# Nanobody design against a putative bacterial endonuclease

Target, a putative bacterial endonuclease: MNATFYILYSNDADKYYIGHTTEPIKERLRKHLSNHDGFTAKYKDWTIIYTEEYATKELAYQRERQVKAWKSRKKIARFFFYF

Starting nanobody, numbered sequentially along the chain: QVQLVESGGGLVQAGGSLRLSCAASGITFSPLPMAWYRQDPGKQRALVARIFTNGTTRYDDSVKGRFTISRDNAKNTVHLQMNSLKPEDTAVYYCNALSLRLGGEYWGQGTQVTVSS

Here is the predicted structure of the unmutated complex.
Amino acid sequence: MNATFYILYSNDADKYYIGHTTEPIKERLRKHLSNHDGFTAKYKDWTIIYTEEYATKELAYQRERQVKAWKSRKKIARFFFYF
Amino acid sequence: QVQLVESGGGLVQAGGSLRLSCAASGITFSPLPMAWYRQDPGKQRALVARIFTNGTTRYDDSVKGRFTISRDNAKNTVHLQMNSLKPEDTAVYYCNALSLRLGGEYWGQGTQVTVSS
Repeated sequence: MNATFYILYSNDADKYYIGHTTEPIKERLRKHLSNHDGFTAKYKDWTIIYTEEYATKELAYQRERQVKAWKSRKKIARFFFYF
Repeated sequence: QVQLVESGGGLVQAGGSLRLSCAASGITFSPLPMAWYRQDPGKQRALVARIFTNGTTRYDDSVKGRFTISRDNAKNTVHLQMNSLKPEDTAVYYCNALSLRLGGEYWGQGTQVTVSS
């Protein structure tokens, strides 16, 4: 089963969401926007700005954790935090 | 290796316009997220505008309504249309690209923009 690593961005929040899914990415975005209690439900302008496809969920999850670790390091801080 | 080449800087009177261009080369894969930064003497580089491959943009508040970032994904080029220029826009402007696949950040050598009163 293929899996997708993805990044969402909200201009209103000026925030990124990093995740993975085994669902079609458009369906996953729809659930983010409709989830009343979720981190992403507060804003309606989330868009998909980046994706990578992986052969397994485990590989996509590993990628998610790798990029989240980079986000706390300054190597790509300008991409995620320096607005 | 990836190279970024800026062009279009120069001297312009206040109220005038410039169009900066940046071409990325050495990449044979999908378009990259790209940005323009500026650097004032003695300061860190500051984001001016960013554009993602899907066309989503973000601007520093000081340039909203005056500057427009755009891209040509087929050529891996990005442009910054700078209108209604002010003396405080004077800075070195740097092109930036990010490869999430490689975990790398790429910079051009910068282009000087000077806005006279």

All structures and effects on binding here are computed rather than measured, reflecting how a structure prediction model judges the interface.

## CDR1 and CDR3 near target F79 and Y50

Q: What does P33->F/L100->I do to the starting binder?

A: The pair is predicted to be helpful, and this mutant becomes the incumbent, the design to beat. Binder F33 lies against target F79, as the proline did. Binder I100 keeps target Y50 and a backbone hydrogen bond to R63, but trades F79 and F80 for I7 and W70. The pose shifts, bringing binder L32 against target I49, Y50 and F79. Neither replacement can be credited alone.

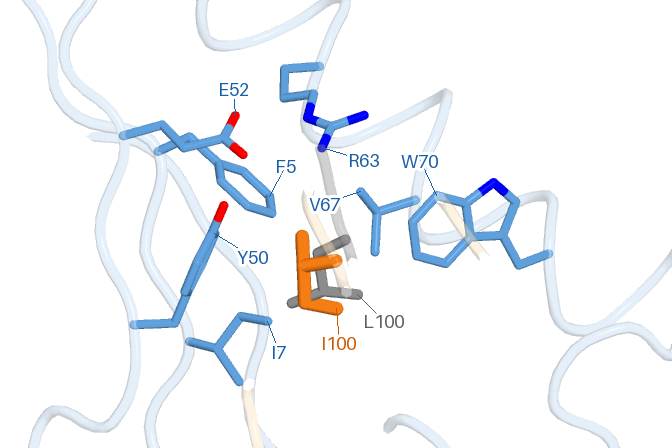
L100->I near target I7, Y50, R63 and W70, with the old side chain gray, the new one orange and target residues blue. Each close-up shows one of several predicted models, with close polar atoms joined by dashes; a bond that most other predictions lack is treated as absent in the text.

Q: What follows from F33->I?

A: It is predicted to be helpful and is carried forward. Binder I33 leaves target F79 and only grazes I49. In the shifted pose, binder L32 loses its contacts, while binder T53 hydrogen-bonds to the target's I49 backbone and the binder's R101 backbone to target Y50. The smaller side chain may let neighboring loops settle better.

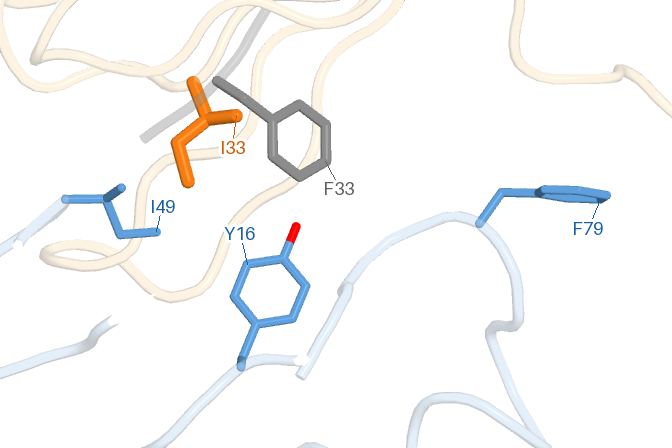
F33->I with target Y16, I49 and F79.

## CDR2 and the target's T47–Y50 strand

Q: How does N54->S/I100->L compare with the incumbent?

A: This mutant is predicted to be harmful and is dropped. Binder S54 still touches target I49 but lacks asparagine's hydrogen bonds to T47 and the I48 backbone. Binder L100 exchanges target I7 and F83 for F79. The pose shifts, and hydrogen bonds to target N11 disappear. Either replacement could be responsible.

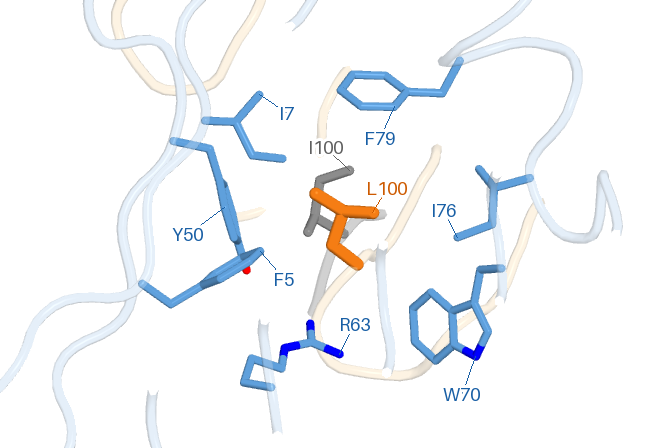
I100->L with target I7, Y50, R63 and F79.

Q: What about F52->W/N54->V?

A: The combination is predicted to be harmful, so the incumbent stays. Binder W52 retains target Y9, Y16 and I49 and adds a hydrogen bond to Y16. Binder V54 has no polar group to bond with target T47 or I48. That loss may be the cost, although tryptophan's bulk could also matter.

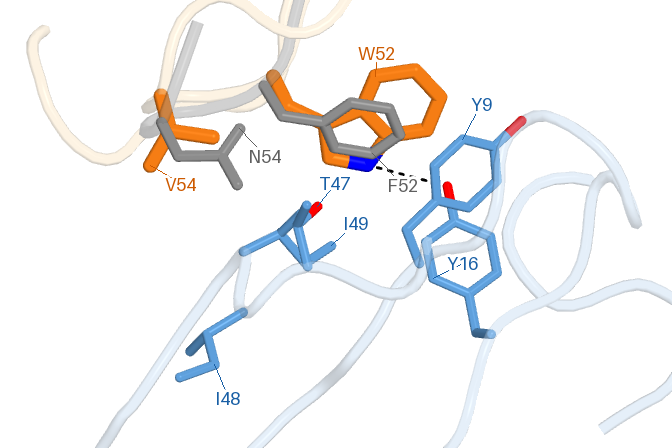
F52->W/N54->V with target Y9, Y16, T47, I48 and I49.

## CDR3 and the helix around target W70

Q: What happens with G103->L?

A: Leucine is predicted to be helpful, giving a new incumbent. Where glycine only brushed target W70, binder L103 rests against Q66, V67 and W70, and its backbone hydrogen-bonds to W70. As the pose shifts, binder I100 reaches target V67 and binder E105 forms a salt bridge with target K74. Leucine probably covers a largely nonpolar helix surface that glycine left open.

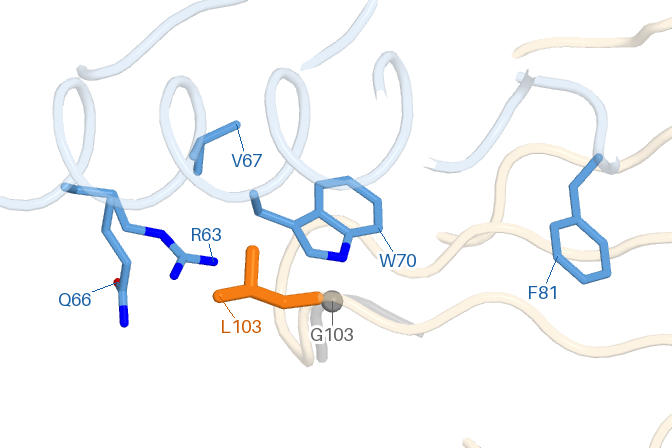
G103->L with target Q66, V67 and W70.

Q: How does I100->T fare?

A: It is predicted to be very harmful and is discarded. Binder I100 sits among target I7, Y50, V67 and W70, whereas the mutant cannot be placed reliably. Threonine is plausibly too small and polar for this hydrophobic cluster.

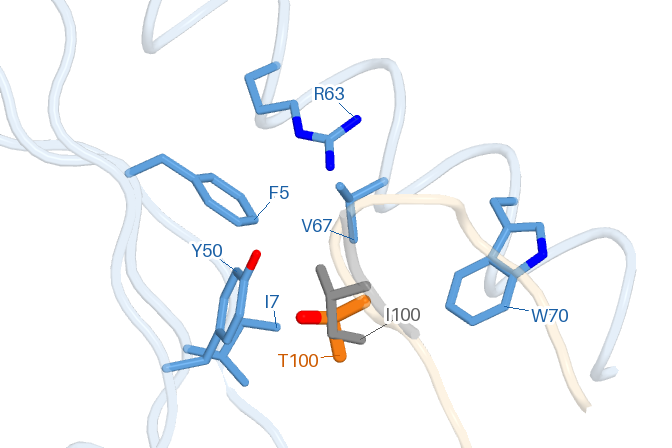
I100->T overlaid on the earlier pose, with target I7, Y50, V67 and W70.

Q: What is the effect of L103->Y/G104->L?

A: Together they are predicted to be very harmful, and neither is kept. Binder Y103 meets target W70 and I76 but gives up Q66, V67 and the backbone bond to W70. Binder L104 finds no lasting partner, where glycine skimmed target W70. The pose moves and binder I100 loses target V67, suggesting that the added bulk displaces the loop.

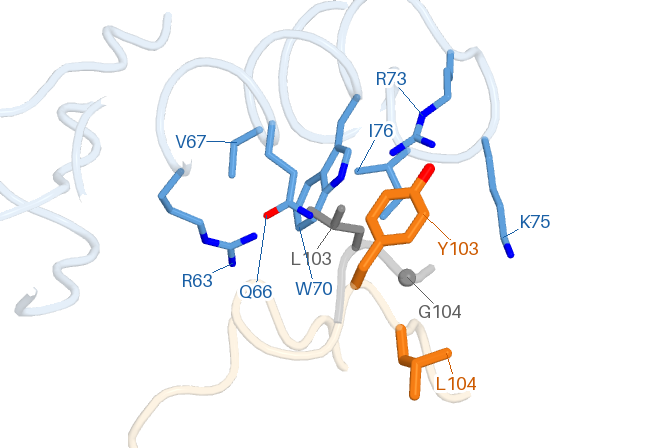
L103->Y/G104->L with target Q66, V67, W70 and I76.

## CDR2 near target Y9–Y16, and neighboring binder loops

Q: What comes of R50->L/R58->W?

A: This pair is predicted to be very harmful and is rejected. In the incumbent, binder R50 scarcely reaches target Y16, but binder R58 hydrogen-bonds to target N11 and forms a salt bridge with D14. The mutant has no dependable pose, so blaming the loss of those polar contacts is an inference.

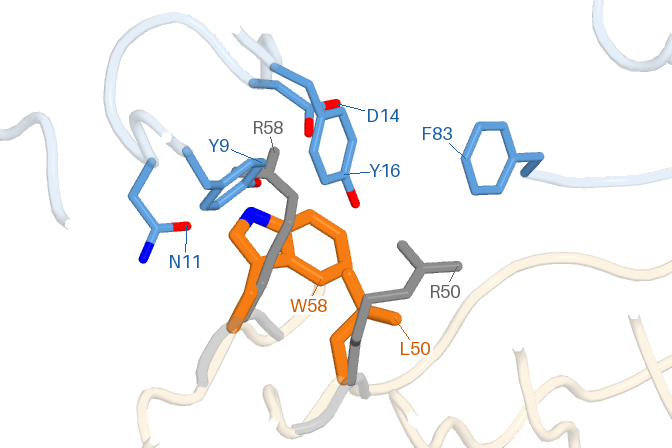
R50->L/R58->W overlaid on the earlier pose, with target Y9, N11, D14 and Y16.

Q: And M34->L?

A: It is predicted to be harmless, with no gain to displace the incumbent. Neither methionine nor leucine at binder position 34 contacts the target consistently, which may explain the indifference.

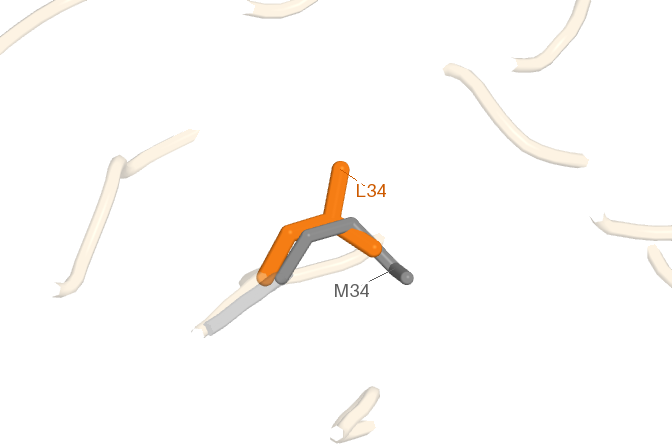
M34->L, with no target residue close enough to draw.

Q: What does R58->Y do?

A: Tyrosine is predicted to be very harmful, so arginine stays. In a shifted pose, binder Y58 leans on target Y9, without the hydrogen bonds to N11 or the salt bridge to D14. A neutral ring apparently cannot stand in for a flexible, positively charged hydrogen-bond donor.

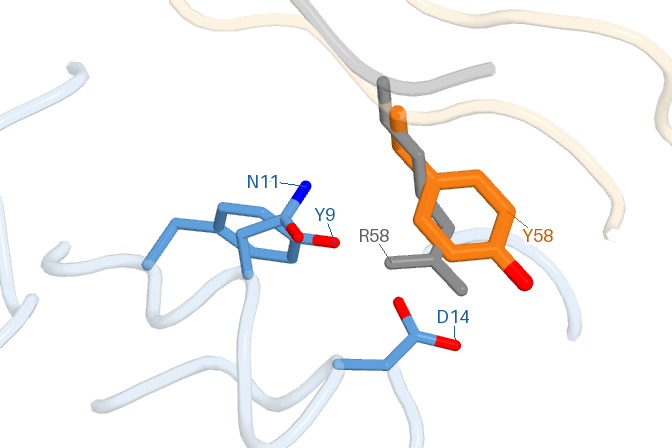
R58->Y with target Y9, N11 and D14.

Q: How does T56->I/R101->K turn out?

A: The mutant is predicted to be harmless but no better, and is not adopted. Binder position 56 stays at the fringe of target N11 and T47, now also grazing Y9. Binder K101 keeps the hydrogen bond to target R63 and adds one to Y50. These use its backbone, so the side chain may matter little.

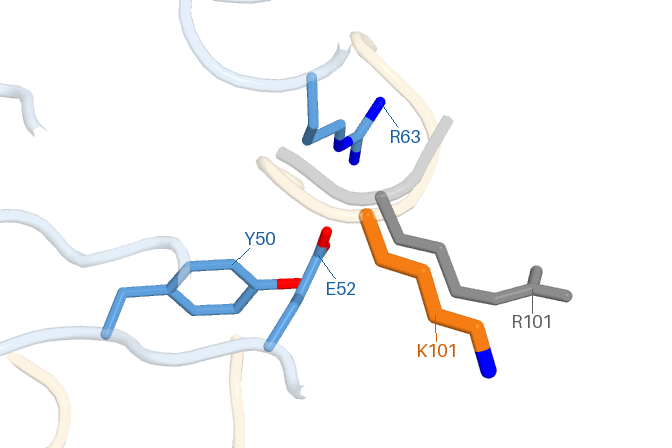
R101->K with target Y50, E52 and R63.

Q: What happens with F52->L?

A: This replacement is predicted to be harmless, leaving the incumbent in place. Binder L52 touches target Y9, Y16 and I49 just as phenylalanine does, so a ring seems unnecessary. Nearby gains and losses may cancel: binder R50 gains bonds to target Y9 and D14, while binder N54 and T57 lose theirs to target I48 and N11.

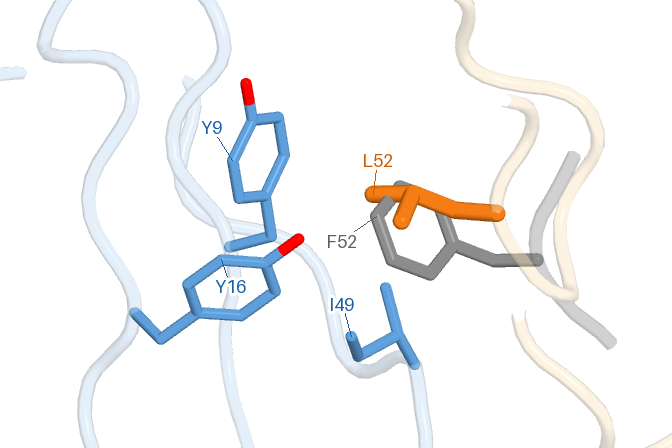
F52->L with target Y9, Y16 and I49.

Q: And with F52->R?

A: Arginine is predicted to be very harmful and is not kept. No trustworthy pose emerges. Target Y9, Y16 and I49 accommodate phenylalanine or leucine, but probably offer a charged group too little to repay leaving water.

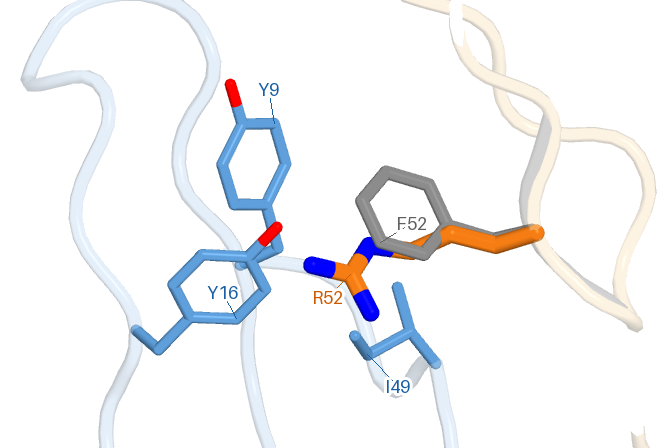
F52->R overlaid on the earlier pose, with target Y9, Y16 and I49.

## CDR3 along target R63–W70

Q: What results from I100->Q/G104->Y?

A: The pair is predicted to be very harmful and is set aside. The incumbent nestles I100 among target I7, Y50, V67 and W70, with binder G104 just reaching W70, but the mutant's placement is uncertain. Polar glutamine may share threonine's problem, though the tyrosine could contribute too.

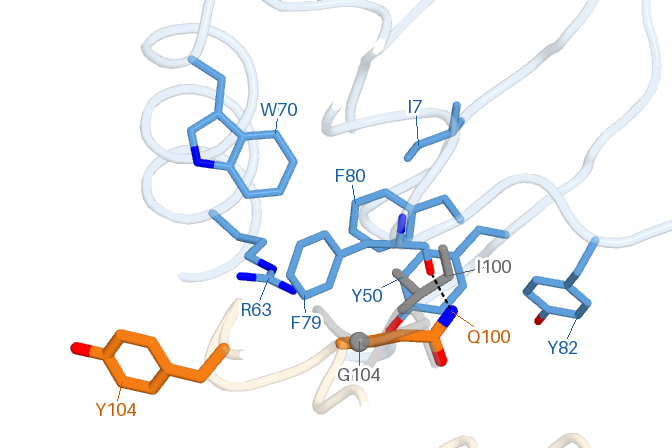
I100->Q/G104->Y with target I7, Y50, R63 and W70.

Q: What does R101->K do by itself?

A: Alone it is predicted to be harmless, and the incumbent stands. The binder's backbone again keeps its bond to target R63 and adds one to Y50, with no evident benefit.

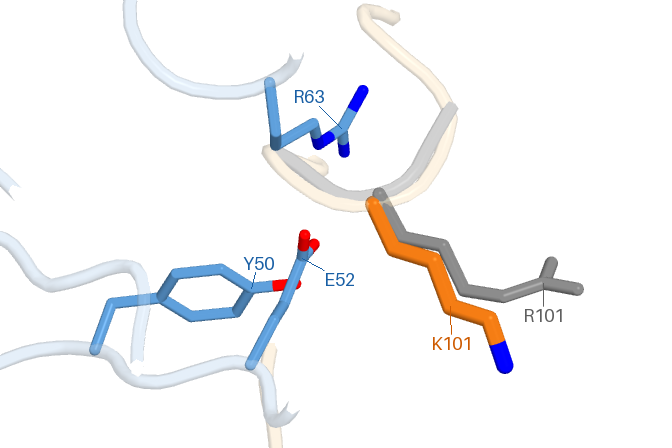
R101->K beside target Y50, E52 and R63.

Q: How does S99->R fare?

A: It is predicted to be very harmful, so serine remains. Binder S99 makes only glancing contact with target W70, and the mutant yields no reliable pose. The contacts do not explain this result, though a long charged side chain might disturb the loop's shape.

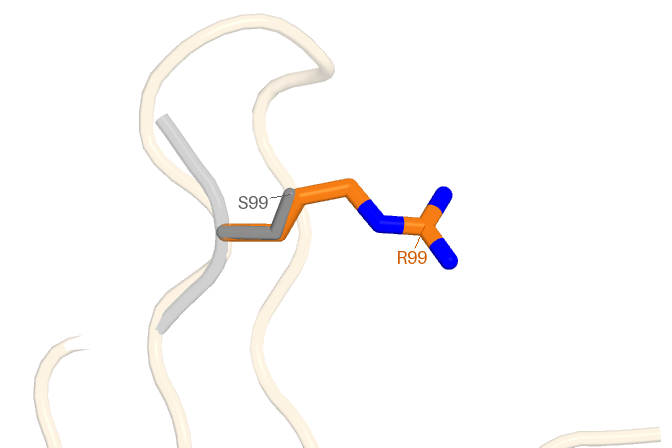
S99->R overlaid on the earlier pose, with no target residue close enough to draw.

Q: What about L103->V?

A: Valine is predicted to be very harmful and is dropped. Binder V103 still touches target W70 but loses Q66, V67 and the backbone hydrogen bond. The pose shifts, separating binder I100 from target W70 and binder E105 from target K74. Hydrophobicity alone seems insufficient without leucine's reach and shape.

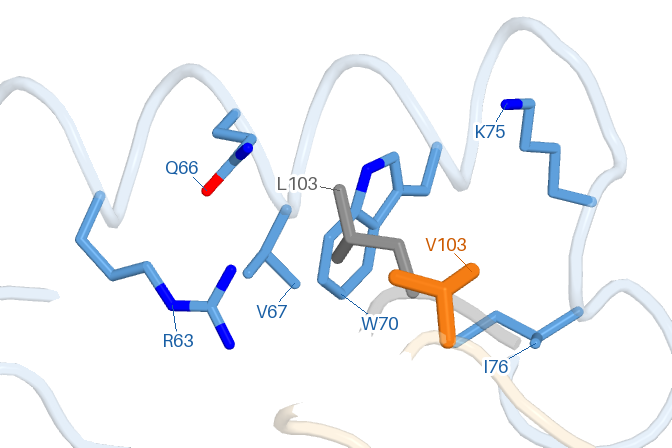
L103->V with target Q66, V67 and W70.

## Polar contacts at target N11, D14 and R63

Q: What is the effect of R58->Y/R101->S?

A: This mutant is predicted to be very harmful, and the incumbent is retained. Binder S101 preserves the backbone bond to target R63. Binder Y58 touches target D14 but loses the salt bridge and the bonds to N11, and a new bridge from binder R50 to target D14 apparently cannot compensate. R58->Y is similarly damaging alone, making it the likely cause.

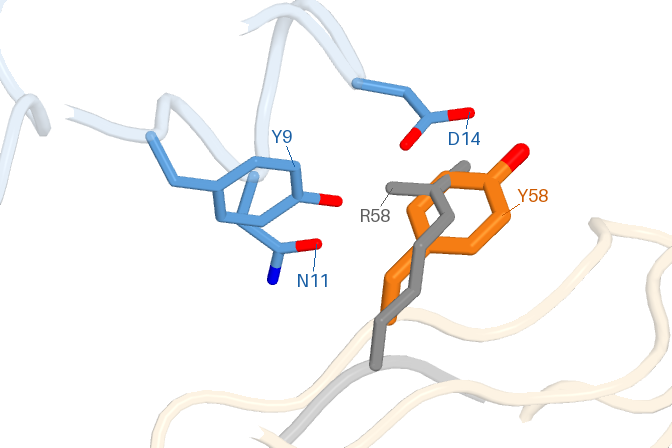
R58->Y with target Y9, N11 and D14.

## The whole interface

The best design carries P33->I/L100->I/G103->L: QVQLVESGGGLVQAGGSLRLSCAASGITFSPLIMAWYRQDPGKQRALVARIFTNGTTRYDDSVKGRFTISRDNAKNTVHLQMNSLKPEDTAVYYCNALSIRLLGEYWGQGTQVTVSS

It is predicted to bind far better than the starting nanobody, with moderate confidence in the modelled interface.

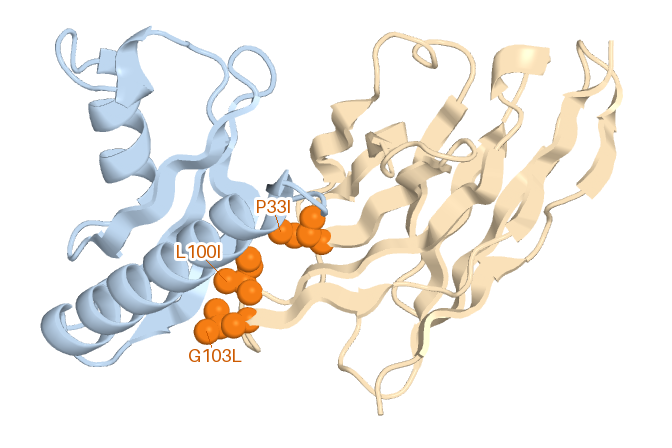
The final complex, with the target pale blue, the binder pale orange and side chains that differ from the start as orange spheres.

In CDR3, the predictions favor nonpolar side chains of particular shapes: isoleucine at binder position 100 against target I7, Y50, V67 and W70, and leucine at 103 against target Q66, V67 and W70. Backbone bonds to target R63 and a salt bridge from binder E105 to target K74 accompany them.

In CDR2, they favor arginine at 58 for target N11 and D14, and phenylalanine or leucine at 52 for target Y9, Y16 and I49. Hydrogen-bonding asparagine at binder position 54 looks worth keeping, though no mutant changes it alone. In CDR1, isoleucine is preferred to phenylalanine at 33.

The predictions argue against giving the binder arginine at 52 or 99, an aromatic ring at 58, a polar side chain at 100 or the shorter valine at 103. Tyrosine at 103 and bulk at 104 are also suspect, but appear only alongside other replacements.